# Recognizing the helices and loops of a MarR family regulator

The target, a MarR family DNA-binding transcriptional regulator from Actinomycetes, poses a problem of mixed chemistry. Its site sets aliphatic side chains among hydroxyl groups, charges of both signs and exposed backbone. A partner must cover the nonpolar surface while compensating the polar groups from which it strips water.

The target sequence: MSGNEGSPDTAVSARRLSIAITRLRSRLRAEAGLHATGLSISQLAVLQQVVDDGPVTAAYLAAAQHVSPQSIAQNLAVLKDEGLVRAGRDPQDGRKILITAADSGRRLLTTLQTSRKVFLAGAIDALVPSEERPDLDKAIELLERLAAADLGDRRDGTA

The starting design, a 90-residue minibinder: GPRRRLSRRFRRAIRRLYRRVDRKAARLSDRLERAAGEGGSSASLRRIIRRLFRAFALRAKIRRFMRGPGSDEELRKAYRAMLRMLKALD

This is the structural model for those sequences.
Amino acid sequence: MSGNEGSPDTAVSARRLSIAITRLRSRLRAEAGLHATGLSISQLAVLQQVVDDGPVTAAYLAAAQHVSPQSIAQNLAVLKDEGLVRAGRDPQDGRKILITAADSGRRLLTTLQTSRKVFLAGAIDALVPSEERPDLDKAIELLERLAAADLGDRRDGTA
Amino acid sequence: GPRRRLSRRFRRAIRRLYRRVDRKAARLSDRLERAAGEGGSSASLRRIIRRLFRAFALRAKIRRFMRGPGSDEELRKAYRAMLRMLKALD
């Protein structure tokens, strides 16, 4: 029992943190209006990748999302049907089909991002008194540190 | 024939409606960016966001309708309903 045997408080904190992050993410998705889009999380992830990296091929998207070509084809069909992406021949290579974001796709993603920020700002204003704002800032810093950690095989923690 | 001409006219009208909704969404998106950048109140930003989601939903409804089969009567009813939804975005 190496590495993790030392602190039950660490295990409890890890479980609580994981649950809290999951719950907050779920609430943000609901408040951002994700369900009003009619798109799945995987479809929105594909749309984001096209916005970030387009013009791209379906093969690129399958590799980037770590999913099958069939899964990407299904998601792209929905996004194309909704007019959120476009597919067209590469003028320099007619065998190559390139996927690009439509303006409506970019607007949808920006709206979701802004909606999430507006909800959070309102929640912070309502639920976090000014004397607790430094605690919130510190919690954010700790979350960023945890998210950036390169732990390799280290089990002892060095922070 | 006459049915194909009427259906073609309604498809053109629906495509024009789609473009109107798309332009409305673009203007609302620009308003949102400016209001957010100017420190707009949470309530005002939420109003713009709600209108944007209604516009996205209407846009999706129009696109689904354009792909589906429909009689001329169904096309007319759908067109009028969609116009009312577009007006409600104001």
């Amino acid at each position: 029992m190496s590495g993790n045997e030392g602190s039950p408080d660490t295990a409890v904190s890890a479980r609580r943190l994981s649950i809290a992050i999951t719950r907050l993410r779920s609430r943000l998705r609901a408040e951002a209006g994700l369900h009003a889009t009619g798109l799945s999380i995987s479809q929105l992830a594909v749309l984001q990748q096209v916005v970030d990296d387009g013009p791209v091929t379906a093969a690129y998207l399958a590799a980037a999302q770590h999913v099958s070509p069939q899964s990407i084809a299904q998601n792209l069909a929905v996004l194309k049907d909704e007019g959120l992406v476009r597919a067209g021949r590469d003028p320099q290579d007619g065998r190559k089909i390139l996927i690009t974001a439509a303006d409506s796709g970019r607007r949808l993603l920006t709206t979701l991002q802004t909606s999430r920020k507006v909800f959070l700002a309102g929640a912070i204003d309502a639920l976090v008194p000014s004397e607790e704002r430094p605690d919130l800032d510190k919690a954010i810093e700790l979350l960023e540190r945890l998210a950036a950690a390169d732990l390799g095989d280290r089990r002892d923690g060095t922070a | 024939g006459p049915r194909r001409r009427l259906s073609r006219r309604f498809r053109r009208a629906i495509r024009r409606l789609y473009r109107r909704v798309d332009r409305k969404a673009a203007r609302l998106s620009d308003r949102l960016e400016r209001a957010a950048g100017e420190g707009g109140s949470s309530a005002s930003l939420r109003r713009i966001i709600r209108r944007l989601f209604r516009a996205f939903a209407l846009r999706a409804k129009i696109r689904r309708f354009m792909r589906g089969p429909g009689s001329d009567e169904e096309l007319r009813k759908a067109y009028r309903a969609m116009l009312r939804m577009l007006k409600a975005l104001d």

Every structure here is predicted, and every verdict on binding is inferred from those predictions without any measurement.

The binder's first helix lies beside target Arg107 and Thr114. Its second lays Leu45, Ile49, Leu52, Phe53 and Phe56 along the target helix running from Arg107 to Val118, then presents Arg59, Arg63 and Arg67 to the backbone of target Asp81 to Gly83, where another helix ends. Each mutant is made from, and compared with, the best design so far, called the incumbent.

## The helical face around target Thr114

Due to A36Q and S42L, the predicted interaction is reinforced. Binder Ala36 has no steady partner, whereas Gln36 reaches target Thr114. Binder Ser42 only grazes target Val118, whereas Leu42 rests against target Ala121. Both longer side chains plausibly bury more surface, though their shares cannot be separated. This mutant becomes the incumbent.

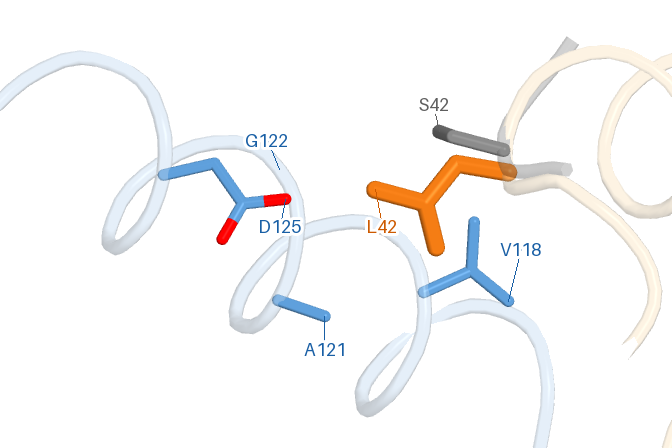
S42L beside target Val118, Ala121, Gly122 and Asp125, with the old side chain gray, the new one orange and target residues blue. Throughout, dashed lines are the polar contacts of just the one model drawn; the text counts only contacts that most of the models share.

The L42R, F53L, R63D mutant's predicted binding falls far below the incumbent's. It cannot be placed reliably on the target, so only the old contacts offer clues. Binder Phe53 sits among target Ala32, Gly33, Ala36, Thr111, Leu112 and Ser115, a niche that leucine may underfill. The binder's Arg42 adds charge where leucine covered target Ala121, and its Asp63 cannot donate arginine's hydrogen bonds to the backbone of target Asp81 and Glu82.

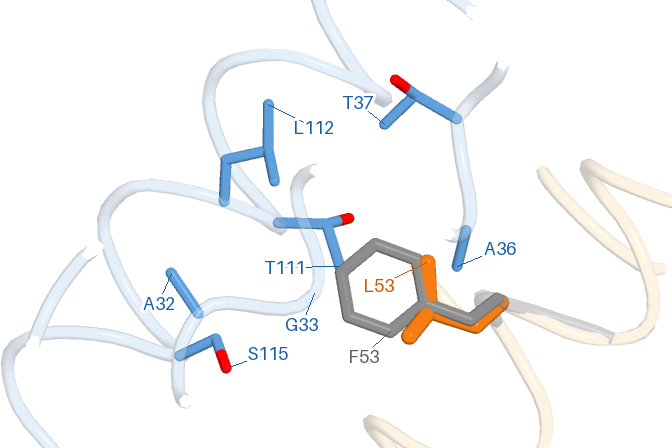
F53L, laid onto the incumbent's pose, among target Ala32, Gly33, Ala36, Thr111, Leu112 and Ser115.

Between the incumbent and the D22P, Q36H, L52A mutant, the better predicted binder is the incumbent, by far. Binder His36 still meets target Thr114, but Pro22 forfeits the salt bridge to target Arg107, and Ala52 scarcely reaches target Thr111, which leucine covered. Proline, lacking an amide hydrogen, may also weaken the first helix.

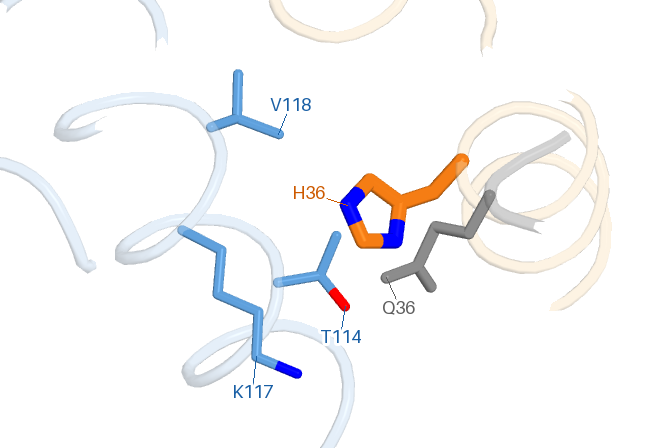
Q36H beside target Thr114, Lys117 and Val118.

## The surface from target Ser104 to Thr111

D22S, A26I and F56A raise a flag for a possible large loss of predicted affinity. In the binder, Ser22 gives up the salt bridge to target Arg107, and Ile26, despite its size, makes less contact with that arginine than alanine did. Removing the ring at binder position 56 ends its packing against target Arg107, Leu108 and Thr111. The combined retreat from this patch is a likely cause.

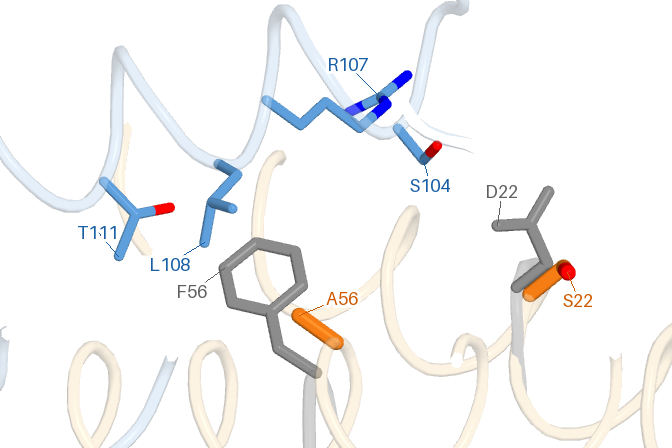
F56A and D22S with target Ser104, Arg107, Leu108 and Thr111.

Due to F56Y and R59H, the modelled interaction is severely undermined. Binder Tyr56 stays against target Leu108 and Thr111 and hydrogen-bonds to the latter, but leaves Arg107. Binder His59 merely brushes target Glu82, where arginine bonded to Ser104 and the backbone of Glu82 and Gly83. Binder Arg63 and Arg67 lose their backbone bonds too, a cost that the new contacts apparently do not repay.

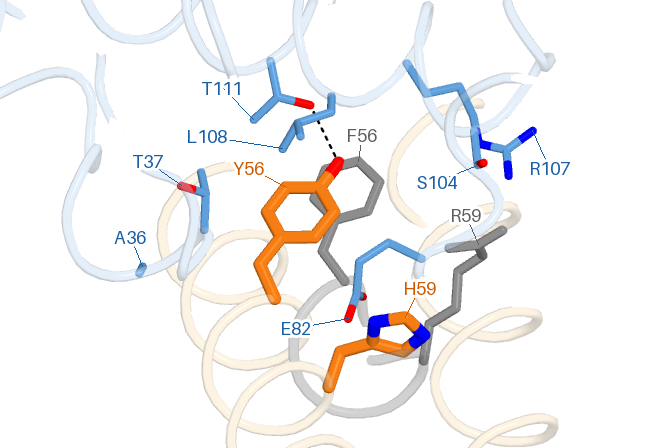
F56Y and R59H with target Glu82, Ser104, Arg107, Leu108 and Thr111.

The F56Q, R59I, R63H mutant's predicted binding parallels the incumbent's. The arginines' hydrogen bonds and the phenyl ring's packing disappear, but substitutes emerge. Binder Gln56 bonds to the backbone of target Glu82 and touches Leu84, while binder Ile59 lies against target Ser104 and binder His63 against target Gly83. Binder Phe53 takes up contact with target Leu108. The original residues are thus replaceable as a set, although the incumbent is retained.

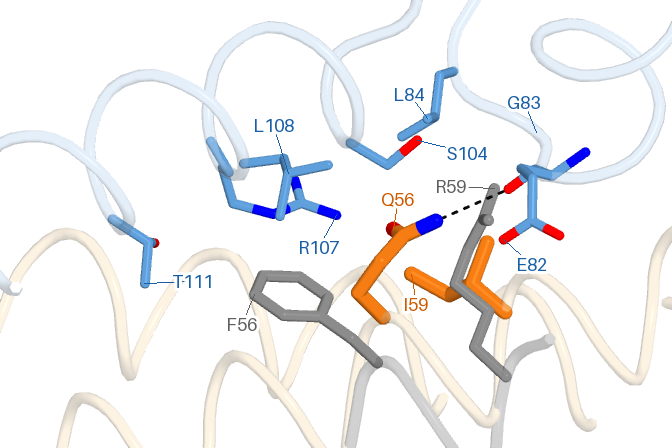
F56Q and R59I with target Glu82, Gly83, Leu84, Ser104 and Leu108.

Of the incumbent and the A26P, L52E mutant, the incumbent is expected to bind far better. Binder Pro26 still touches target Arg107, and binder Glu52 keeps contact with target Thr111 while adding a hydrogen bond. However, binder Asp22 loses its salt bridge, and binder Phe56 trades target Arg107 and Thr111 for Thr37 and Leu84. A proline within a helix and a partly buried carboxylate are both plausible liabilities.

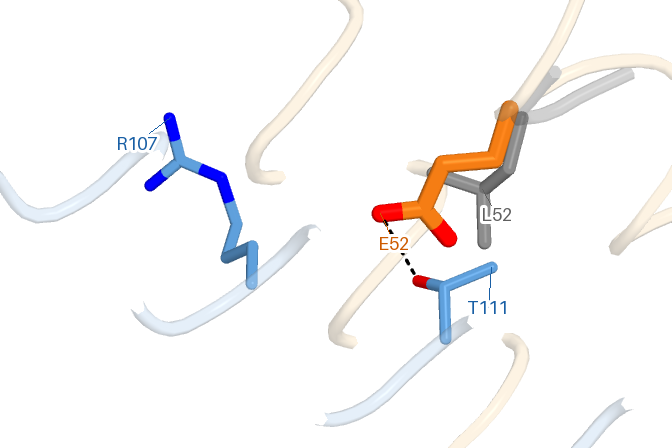
L52E beside target Arg107 and Thr111.

The flag on D22W, L45F and F56H is a possible steep drop in computed affinity. No dependable arrangement of the complex emerges, so the new contacts are unknown. The replacements remove the acid paired with target Arg107, enlarge the side chain against target Val118, and substitute a smaller, more polar ring for the one covering target Leu108. Any of these could contribute.

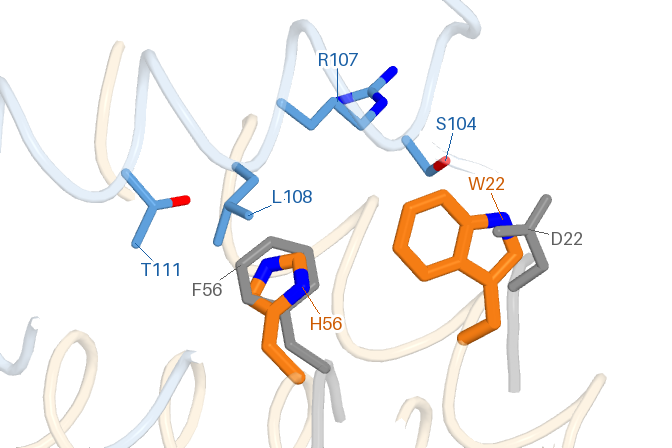
F56H and D22W with target Ser104, Arg107, Leu108 and Thr111.

## The patch around target Ser115 and Val118

With A25D, L42W and I49Q, the predicted interaction is greatly weakened. Yet binder Asp25 gains a salt bridge to target Arg107, and binder Trp42 exchanges target Ala121 for Glu31, Val118 and Phe119. Binder Gln49 replaces packing against target Thr114, Ser115 and Val118 with hydrogen bonds to Ser115 and the backbone of Glu31 and Ala32. These gains may be outweighed by the cost of dehydrating polar groups, or by binder Phe53 and Phe56 both losing target Thr111.

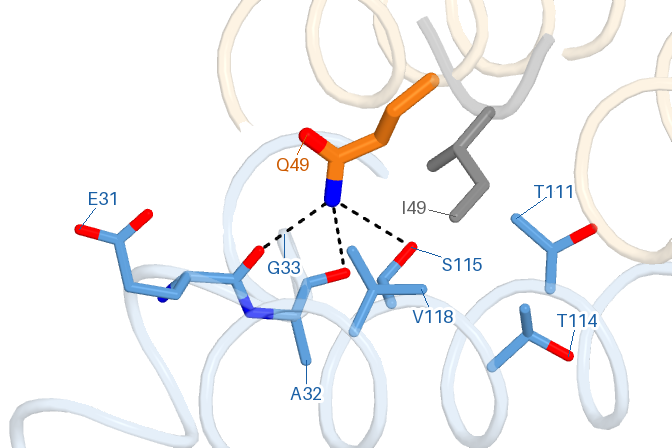
I49Q among target Glu31, Ala32, Thr114, Ser115 and Val118.

The L32M, I49V, R67N mutant's computed binding roughly matches that of the incumbent, which stays. Binder Met32 extends its contact from target Thr114 to Thr110 and Thr111. Binder Val49 keeps target Thr114 and Ser115 but releases Val118, which binder Leu42 picks up. Binder Asn67 gives up the backbone bond to target Asp81 and the salt bridge to Glu82. Either these changes matter little, or gains offset losses.

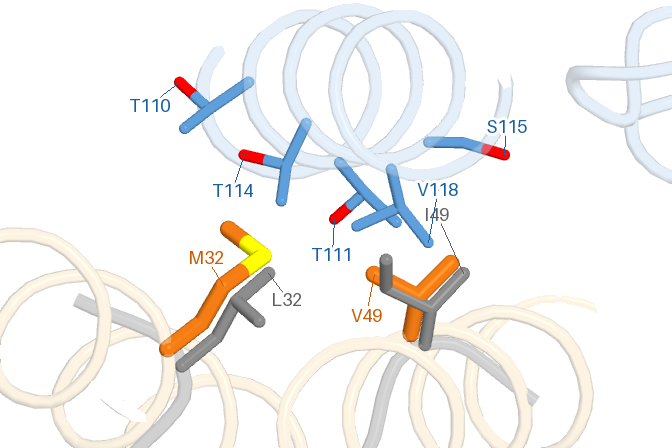
I49V and L32M with target Thr110, Thr111, Thr114, Ser115 and Val118.

## The helix end at target Asp81 and Glu82

Between the incumbent and the R46Y, A60L, R63H mutant, the prediction strongly favors the incumbent. Binder Tyr46 preserves contact with target Val118, and binder Leu60 only skims target Thr37, Gly38 and Glu82. Binder His63 bonds to target Asp81, but the backbone bonds from binder positions 63 and 67 vanish, as does the latter's salt bridge. Since His63 also appears in a mutant that holds level, its effect may depend on its neighbors.

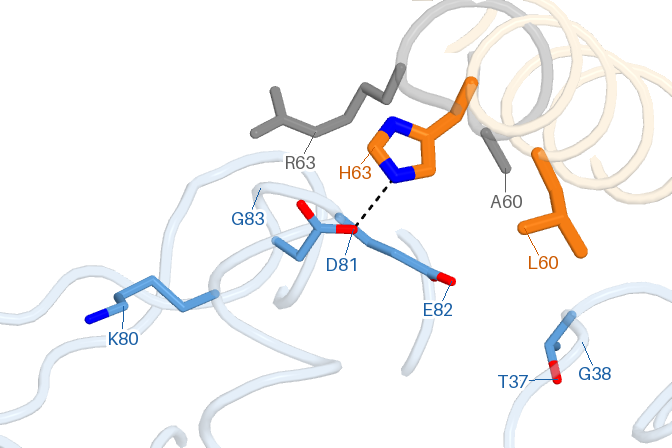
R63H and A60L with target Thr37, Gly38, Asp81 and Glu82.

D22E, R63S and R67F are flagged for a possible loss of predicted affinity. Binder Glu22 conserves the salt bridge to target Arg107. Binder Ser63 bonds to the backbone of target Asp81 but no longer to that of Glu82, and binder Phe67 touches Asp81 without arginine's polar bonds. Binder Arg59 also loses its bonds to target Gly83 and Ser104, so a thinner polar network probably contributes.

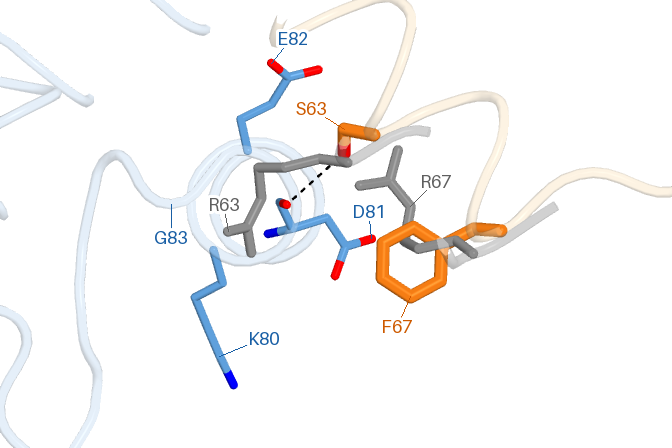
R63S and R67F beside target Lys80, Asp81, Glu82 and Gly83.

Due to F56Y and R63K, the computed interaction is heavily undermined. Binder Tyr56 again gains a bond to target Thr111 and leaves Arg107. Binder Lys63 retains the charge and the backbone bond to target Asp81, but not that to Glu82. Elsewhere in the binder, Arg59 loses its backbone bonds and Asp22 its salt bridge. Both Tyr56 mutants fare badly, casting suspicion on the hydroxyl, although neither isolates it.

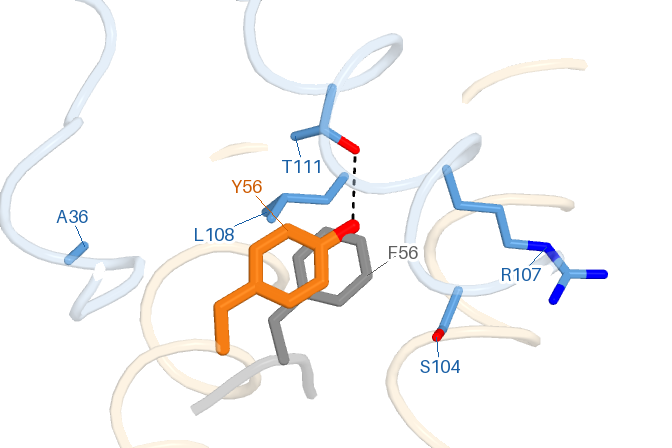
F56Y among target Ala36, Ser104, Arg107, Leu108 and Thr111.

## The flanks at target Ala121 and Gly83

The L42I, R64Y mutant's predicted binding underperforms the incumbent's. Direct contacts do not explain this: binder Ile42 meets target Ala121 as leucine does, and binder position 64 has no steady partner before or after. The cause may be indirect, since binder Gln36 loses target Thr114, binder Phe56 loses target Arg107, and binder Arg59 loses its bond to target Gly83, though other contacts form.

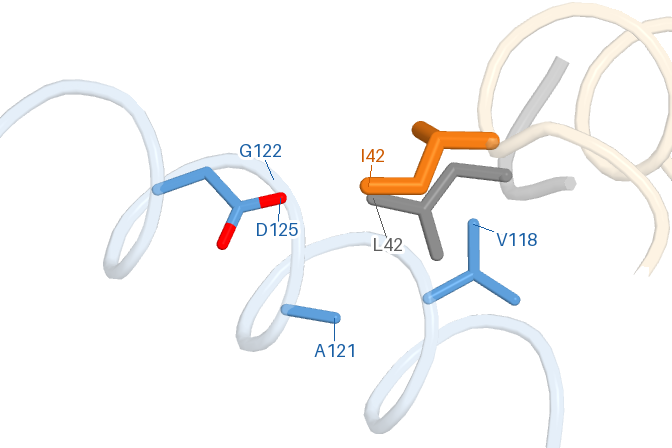
L42I beside target Val118, Ala121, Gly122 and Asp125.

Of the incumbent and the L52P, R59G mutant, the incumbent is much the better binder in the prediction. Binder Pro52 still touches target Thr111, but binder Gly59 has no side chain to offer target Glu82, Gly83 or Ser104. The binder shifts, and its Leu42 leaves target Ala121. Proline and glycine both disfavor helices, so they may unsettle the one bearing most of the interface.

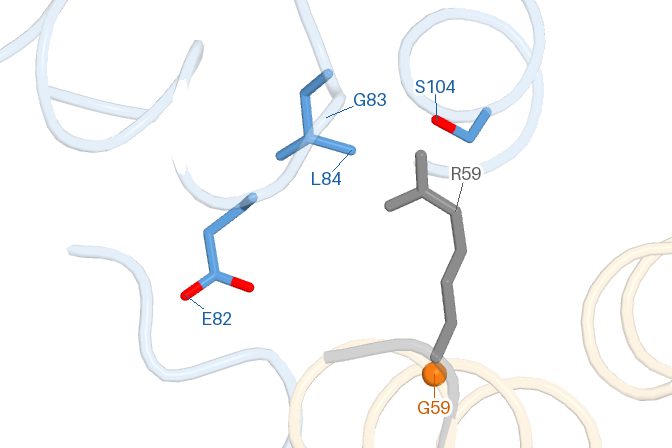
R59G with target Glu82, Gly83, Leu84 and Ser104.

L32W and R59Q carry a flag for a possible large fall in modelled affinity. The mutant's position on the target is too uncertain to assign contacts. Tryptophan may be too bulky where leucine, and apparently methionine, fit against target Thr114. Glutamine, shorter than arginine and neutral, may not bridge target Ser104 and the backbone of Glu82 and Gly83.

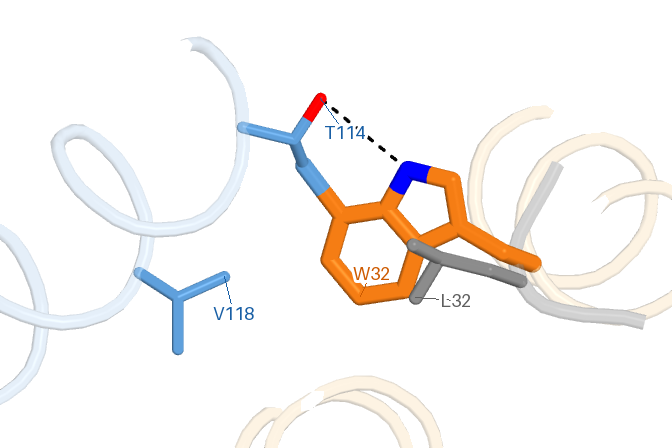
L32W beside target Thr114 and Val118.

## The surface at target Thr37 and Leu39

Due to L6I, A25I and A60M, the predicted interaction is strengthened. Binder position 6, in a loop, has no steady target contact with either side chain, and Ile25 only grazes target Arg107, as alanine did. Binder Met60, however, settles against target Thr37, Leu39 and Glu82, where alanine hardly reached Glu82. Its flexible, unbranched chain seems to cover surface that leucine only skimmed, making it a plausible but unproven source of the gain. Binder Asp30 also takes over from Asp22 in pairing with target Arg107, binder Arg64 pairs with target Glu82, and binder Phe56 loses target Thr111. All three replacements are kept.

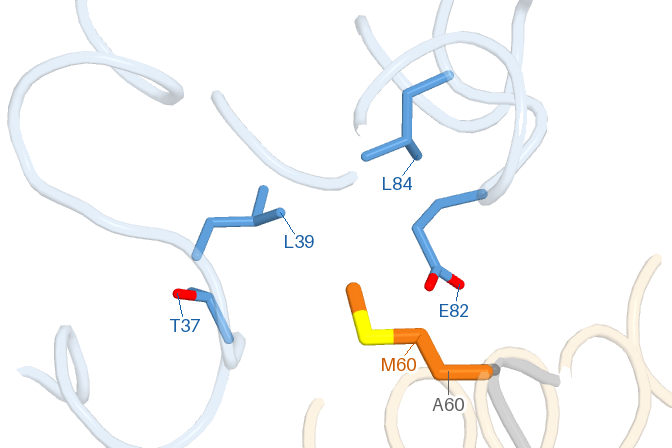
A60M among target Thr37, Leu39, Glu82 and Leu84.

## The whole interface

The best design overall carries L6I, A25I, A36Q, S42L and A60M, and is predicted to bind better than the start, through a confidently modelled interface.

Its sequence: GPRRRISRRFRRAIRRLYRRVDRKIARLSDRLERAQGEGGSLASLRRIIRRLFRAFALRMKIRRFMRGPGSDEELRKAYRAMLRMLKALD

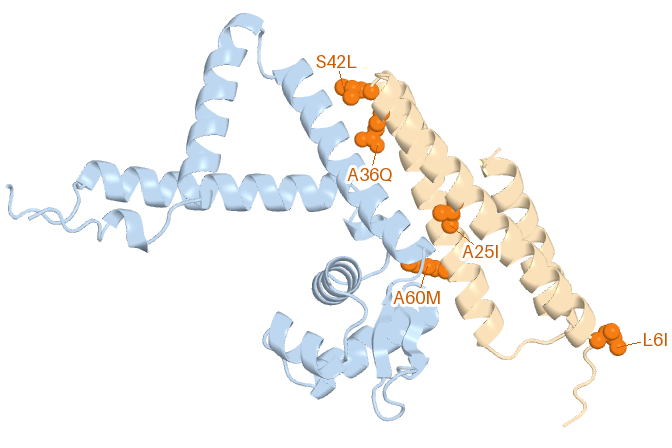
The final complex, with the target pale blue, the binder pale orange and side chains that differ from the start as orange spheres.

The predictions favor a binder with a continuous nonpolar stripe: aliphatic side chains at positions 32, 45, 49 and 52 against target Thr111 to Val118, with phenylalanine at 53 in the niche by target Leu112 and at 56 over target Leu108. The improved designs extend this coverage with binder Gln36 on target Thr114, Leu42 on target Ala121 and Met60 on target Thr37 and Leu39, though none is tested alone.

On the polar side, they favor arginines at binder positions 59, 63 and 67 that donate hydrogen bonds to the backbone of target Asp81 to Gly83, and a first-helix acid within reach of target Arg107. There is some latitude: binder Gln56, Ile59 and His63 together hold level, as does a mutant carrying Asn67. The predictions disfavor combinations that put proline or glycine in the binder's helices, charged or polar groups at 49 or 52, tryptophan at 22, 32 or 42, or tyrosine at 56, and those that give up packing or backbone hydrogen bonds without supplying a substitute.